# Side-chain swaps in a minibinder for succinyl-CoA synthetase

The target was the alpha subunit of succinyl-CoA synthetase from the DPANN group.

Target sequence: MTINDSFKTYEFYANADLSKYAGQWVAIVDNKVVAHGKNVKKILKEAEKEAPKAIPFIAKVPLRDILLW

Starting binder: SRYVVEVLIALANGTKVMDVFEADTRPSIDRILREAREIVPEIVDPDSVTQVLNDDDTIEIIQEPPGGEPRRIFVRIYEEN

This is the structural model for those sequences.
Amino acid sequence: MTINDSFKTYEFYANADLSKYAGQWVAIVDNKVVAHGKNVKKILKEAEKEAPKAIPFIAKVPLRDILLW
Amino acid sequence: SRYVVEVLIALANGTKVMDVFEADTRPSIDRILREAREIVPEIVDPDSVTQVLNDDDTIEIIQEPPGGEPRRIFVRIYEEN
């Protein structure tokens, strides 16, 4: 299992324009950003509130476009 | 920076956490585990309960603590020019 091959949500993260969240963490559920912020523990809690029965994908958005090469 | 490192941590409840960082040199397993510990403090340094599987630029670190659930860390390293 690799990072790129295993998850539909990783494909969303890798291909979506998340530049407005640069330098922040995002919580993704069903290909939607449901929480964002600089504190990963805080957005884990926010994602649980927003989608309590879902398993979120939490990812840091880099300051520049460094995805996929 | 010469390298971009993606670190995917699988938490016990099924949540996946992807961190990304840049490095001037190819990061060691110790460096990667330090990054992961900032997110999941229960991650320990390499020892007899940690397995590392390498395949070029893809690393899977498996921690199997006694009496606990295995933790998996997936790492992908991209070299920049």

All structures and effects described here came from computation, and none from experiment.

Variant 1. The starting binder, our first reference, received L8→I, V17→L and R76→E. Its L8 had rested against target F57 and its V17 against target W25 and I58, while R76 had no lasting partner. Our calculations indicated that these swaps disfavored complex formation. I8 shifted to target I3, L17 kept only I58, and binder E80 lost its salt bridge to target R64. Giving up both aromatic neighbors may have been the cost.

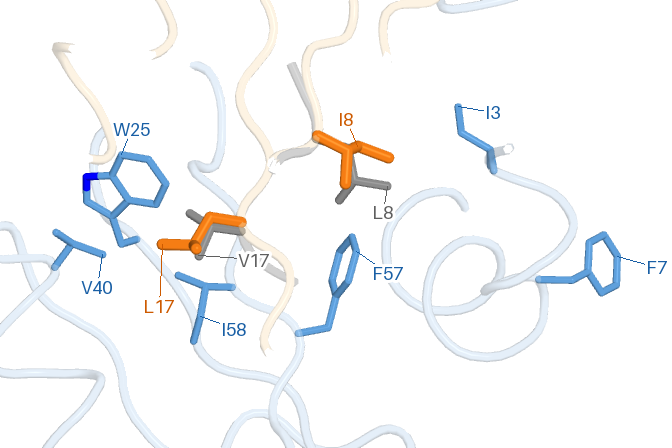
Binder swaps V17→L and L8→I near target I3, W25, F57 and I58, with old side chains gray, new ones orange and target residues blue. Throughout, dashed lines are the polar contacts of just the one model drawn; the text goes by what most predictions agree on, which may be fewer bonds.

Variant 2. K16→M and M18→N both fell on the binder's second strand, which paired with the target through backbone hydrogen bonds to I58 and K60. K16 had also leaned on target F57, and M18 on Y10, F57 and A59. Given these swaps, the model expected diminished binding. The backbone bonds survived, but N18 no longer reached target Y10. A polar amide was probably a poor match for this largely hydrophobic patch.

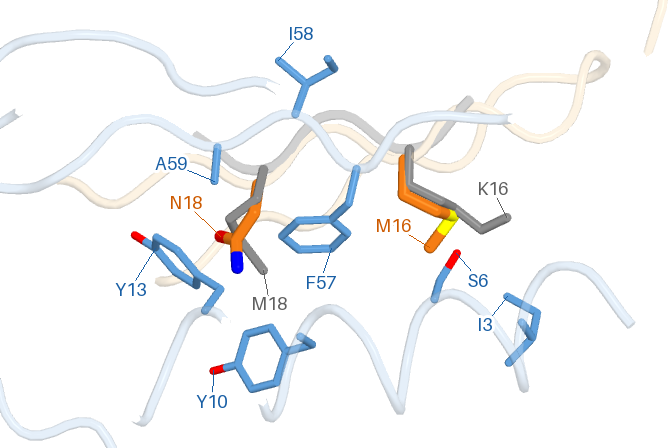
Binder M18→N and K16→M with target Y10, Y13, F57, I58 and A59.

Variant 3. V7→L, M18→V and Y78→K were made together. Binder V7 had no regular target contact, M18 lay against target Y10, F57 and A59, and Y78, on the fifth strand, only grazed target Y10 and W69. The predicted binding outlook was positive, and this became the reference. V18 kept methionine's partners and added target Y13. K78 hydrogen-bonded to the backbone of target L67 and lay along W69, while binder R76 now engaged target Y10 and W69. L7 stayed uninvolved, and binder E80's salt bridge disappeared. Valine's preference for strands and the new hold on the target's tail could both have helped.

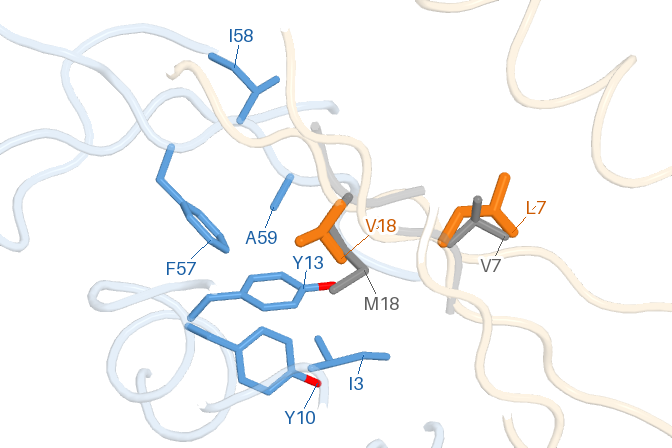
Binder M18→V and V7→L with target Y10, Y13, F57 and A59.

Variant 4. The swaps were N13→H, P41→K and R76→K. The binder's loop residues N13 and P41 had only brushed the target, whereas R76 hydrogen-bonded to target Y10 and touched W69. Relative to the reference, this variant was predicted to bind worse. Both loop positions remained peripheral, and K76 kept W69 but lost the hydrogen bond. Lysine preserved the charge, so arginine's longer reach and broad hydrogen-bonding tip may have been what mattered.

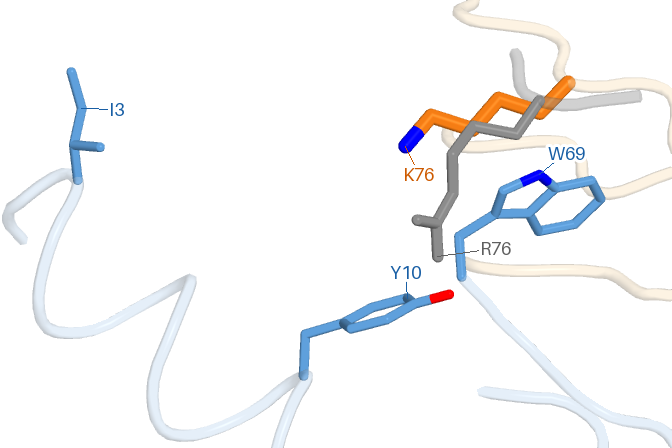
Binder R76→K with target I3, Y10 and W69.

Variant 5. V18→H and F74→H introduced two histidines. Binder V18 had nestled among target Y10, Y13, F57 and A59, and F74 had rested on target M1. Following these swaps, the binder was expected to hold the target less tightly. H18 kept all of valine's partners and added target L68, while H74 merely skimmed target I3. Burying a polar ring at 18, or losing the hydrophobic contact at 74, could have outweighed the gain.

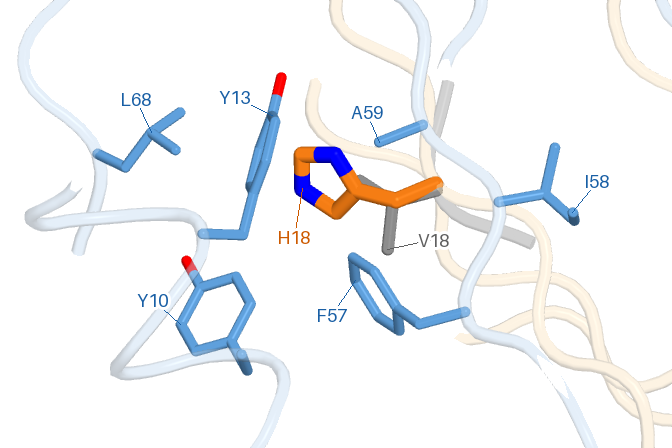
Binder V18→H with target Y10, Y13, F57, A59 and L68.

Variant 6. K16→R, D19→M and E22→D all altered the second strand. Binder K16 had touched target F57, D19 had touched target W25, and E22 had formed a salt bridge with target R64 beside I66. Our calculations indicated that the trio strongly disfavored complex formation. The model could not place the binder reliably, leaving no new contacts to read. The shorter aspartate might have fallen short of R64, but either other swap could have contributed.

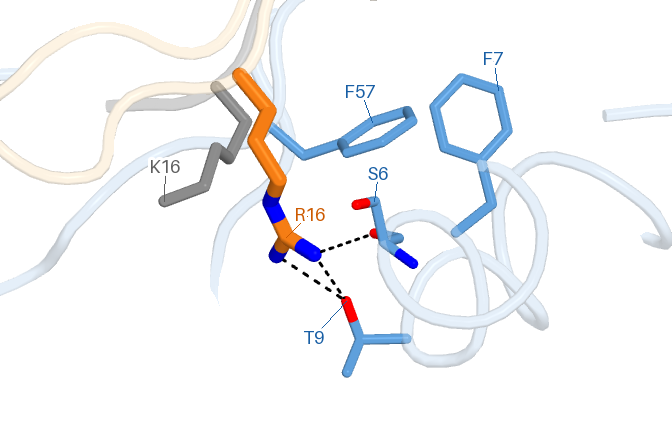
Binder K16→R with target S6, F7, T9 and F57.

Variant 7. E22→R was paired with E38→D. Binder E22 had been the partner of target R64, while E38, in the helix, made only glancing contact with target V40 and K41. Given this pair, the model expected greatly diminished binding. R22 lost the salt bridge and just grazed target D65 and I66, and D38 had no lasting contact. The charge reversal was the likelier cause, since it replaced attraction to R64 with potential repulsion.

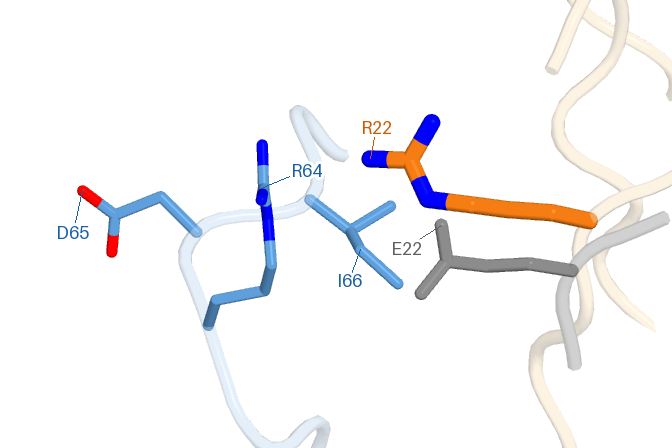
Binder E22→R with target R64, D65 and I66.

Variant 8. This one combined L8→A, K78→E and E80→Q. In the reference, binder L8 no longer engaged the target and E80 scarcely did, but K78 held target L67 and W69. The computed binding outlook was negative. None of the new residues kept a target contact, and binder E6, V18 and R76 each lost an interaction. Glutamate cannot donate a hydrogen bond to a backbone carbonyl as lysine can, which plausibly loosened the grip on the target's tail.

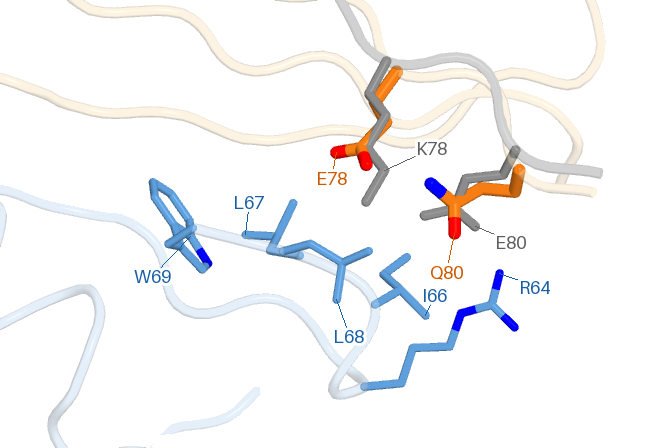
Binder K78→E and E80→Q with target R64, I66, L67, L68 and W69.

Variant 9. The binder took V18→F, V75→A and K78→R. V18 had occupied the aromatic patch around target F57, V75 had no regular target partner, and K78 had held target L67 and W69. Relative to the reference, the prediction was weaker binding. R78 reproduced lysine's contacts and A75 brushed target I3. F18 traded target Y10 for F7, and contacts shifted along the interface, including the loss of binder T15's to target P56. The large ring may have crowded the paired strands.

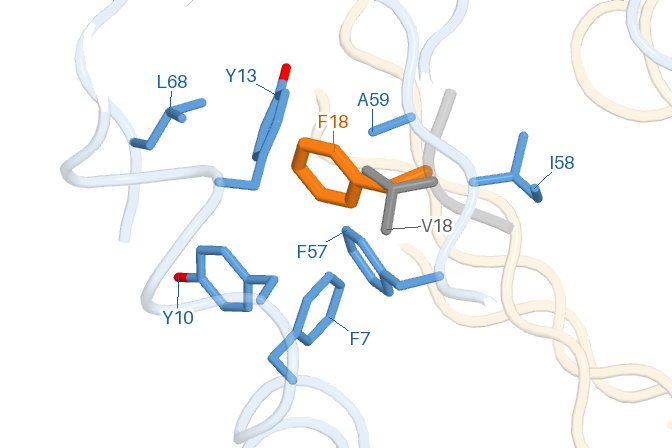
Binder V18→F with target F7, Y10, Y13, F57 and A59.

Variant 10. K16→E and K78→E reversed two charges. Binder K16 had lain against target F57, and K78 against W69 while bonding to L67. Following these swaps, the binder was predicted to attach less tightly. E16 kept F57 and its backbone bond and added target F7, whereas E78 again lost its hold. That repeat of variant 8 cast suspicion on position 78.

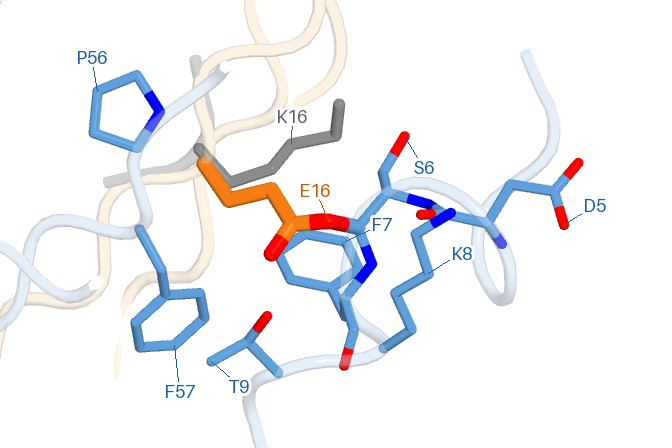
Binder K16→E with target S6, F7, P56 and F57.

Variant 11. Here the swaps were L8→R, I39→K and K78→L. Binder L8 had no persistent target contact, I39 reached from the helix to target W25, and K78 engaged target L67 and W69. Our calculations indicated that the combination heavily disfavored complex formation. No dependable binding arrangement emerged. Leucine could not supply lysine's hydrogen bond, and a charge replaced the hydrophobic partner of W25, so there were several possible causes.

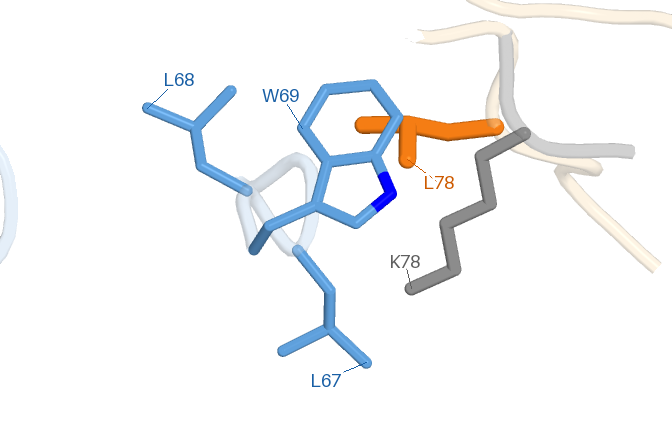
Binder K78→L with target L67, L68 and W69, the variant overlaid on the reference's pose.

Variant 12. E6→L and E38→I accompanied K16→E. On the first strand, binder E6 had hydrogen-bonded to target Y10 and touched W69; K16 lay against target F57, and E38 was peripheral. Given these swaps, the model expected essentially unaltered binding. L6 kept only W69, I38 stayed marginal, and binder R76 also lost its bond to target Y10. E16 gained a hydrogen bond to target S6, and binder E80 regained its salt bridge to target R64. Gains and losses may have canceled, and position 16 appeared not to need a positive charge.

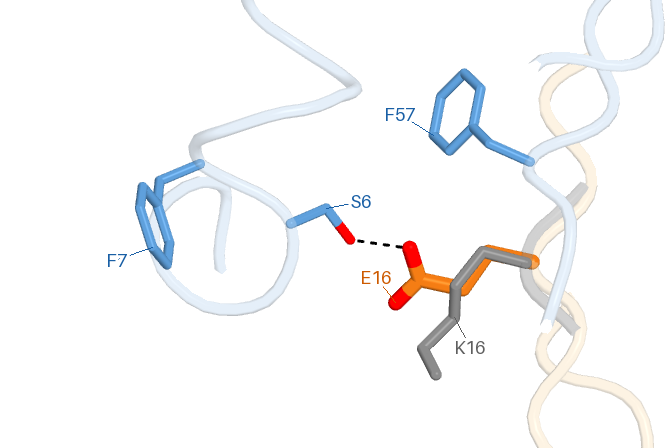
Binder K16→E with target S6, F7 and F57.

Variant 13. K16→P and F21→Y were both on the second strand. Binder K16 had touched target F57 and shared a backbone bond with I58, while F21 had no regular target contact. The modelled binding outlook was positive, making this the new reference. P16 retained both interactions, and Y21 remained uninvolved. Binder V4 gained target W69 and V20 gained target Y13, while V18 let go of target Y10 and Y13. Proline can still accept a backbone hydrogen bond and may have stiffened the strand's start, but the contacts did not settle which swap helped.

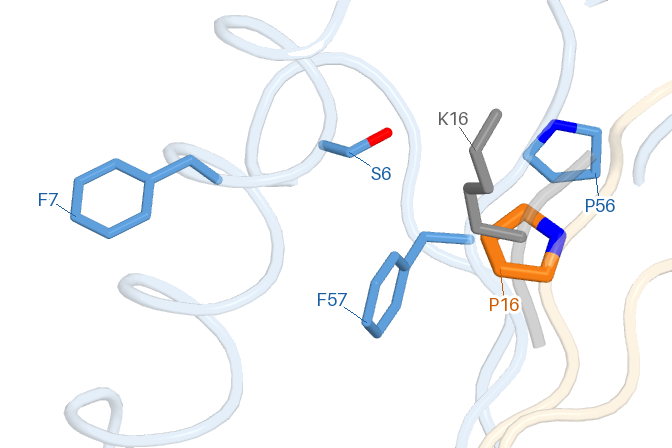
Binder K16→P with target S6, F7, P56 and F57.

Variant 14. E22→V came with I43→V and D57→G. Binder E22 had engaged target R64 and I66, while the two loop residues had no lasting target partners. Relative to the reference, this variant was predicted to bind far worse. V22 kept I66 but could not form the salt bridge, and binder E6 and R76 lost contacts to target Y10. The loop swaps added no contacts, though they might have affected the fold. As in variant 7, the missing charge pair was the leading suspect.

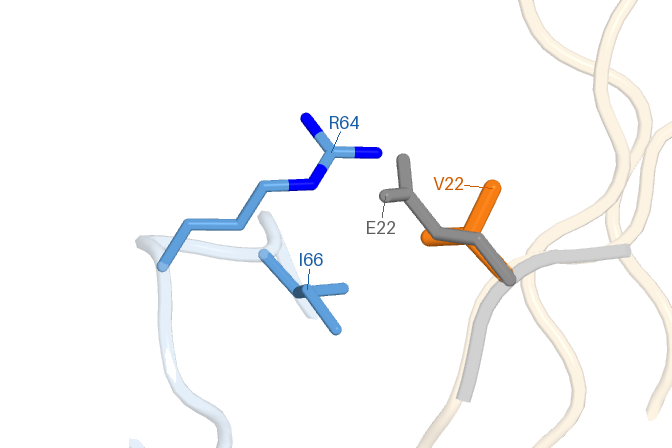
Binder E22→V with target R64 and I66.

Variant 15. The pair was T15→M and D19→N. Binder T15 had rested against target P56 at the start of the second strand, and D19 against target W25. Following these swaps, the binder was expected to grip much less tightly. Yet M15 added target L44, I55 and I58, and N19 added target K60. The contacts did not explain the drop; a bulkier residue at 15 or the lost negative charge near K60 might have.

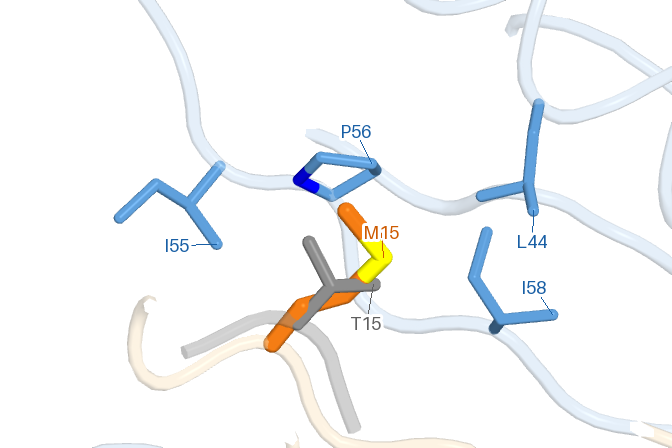
Binder T15→M with target L44, I55, P56 and I58.

Variant 16. N13→L was combined with I39→K. Binder N13 had only skimmed target I55, while I39 lay against target W25. Our calculations indicated that these swaps strongly disfavored complex formation. The model found no convincing placement, just as with I39→K in variant 11. Although that swap was never tested alone, the repeat suggested that W25 needed a hydrophobic neighbor here.

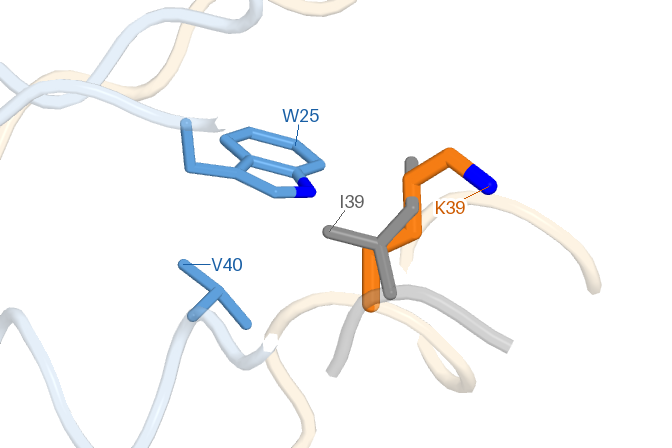
Binder I39→K with target W25 and V40.

Variant 17. V5→I was made alongside T15→L. Binder V5 had lightly brushed target W69, and T15 had touched target P56. Given these swaps, the model expected sharply diminished binding. I5 had no lasting contact, while L15 added target L44 and I55, and target Y13 passed from binder V20 back to V18. Echoing variant 15, a larger residue at 15 touched more yet fared worse, hinting that compact, β-branched threonine seated the strand better.

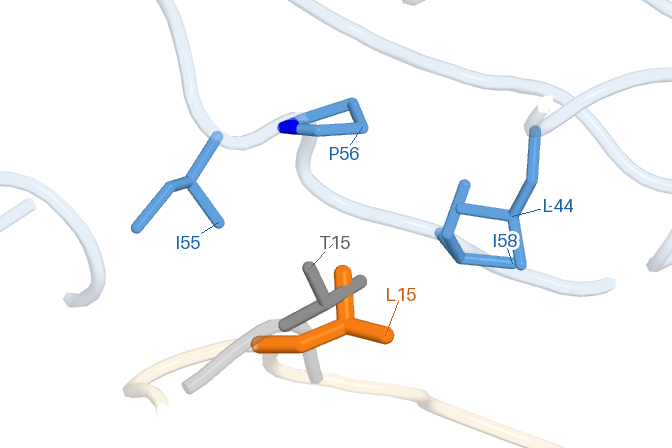
Binder T15→L with target L44, I55, P56 and I58.

The best design was variant 13, carrying V7→L, K16→P, M18→V, F21→Y and Y78→K. Its modelled interface was confident, and it was predicted to bind far better than the starting binder.

Final binder: SRYVVELLIALANGTPVVDVYEADTRPSIDRILREAREIVPEIVDPDSVTQVLNDDDTIEIIQEPPGGEPRRIFVRIKEEN

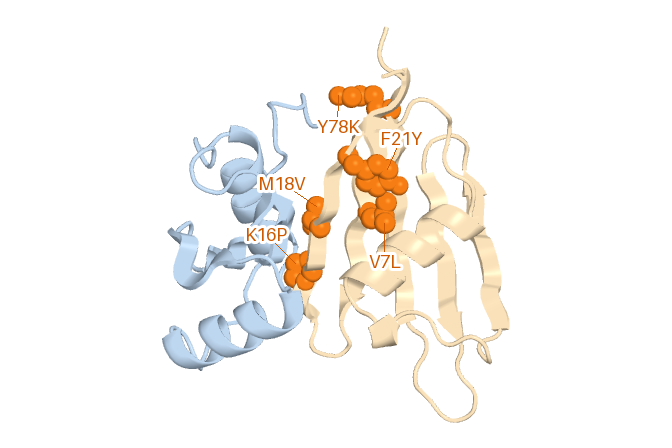
The whole final complex, with the target pale blue, the binder pale orange and side chains that differ from the start as orange spheres.

Swaps always came in groups, so preferences at single positions remained inferences. The predictions favored a binder strand paired with target I58 and K60 through the backbones of positions 16 and 18, with compact side chains along it: T15 against target P56, P16 against F57, V17 against W25 and I58, V18 against F57 and A59, and V20 against Y13, I66 and L68. Binder D19 and the hydrophobic I39 also covered target W25.

Around that strand, the predictions favored glutamate at 22 for target R64, and long, positively charged side chains near the target's tail: R76 for target Y10 and W69, and K78 for W69 and the L67 backbone. Binder V4 and E6 also lined W69, although replacing E6 was tolerated in one combination.

The computed results argued against enlarging T15, placing polar or aromatic residues at 18, replacing D19 or E22, putting lysine at 39, or putting glutamate or leucine at 78. They favored keeping the paired strand and its flanking polar bonds well seated over simply touching more of the target.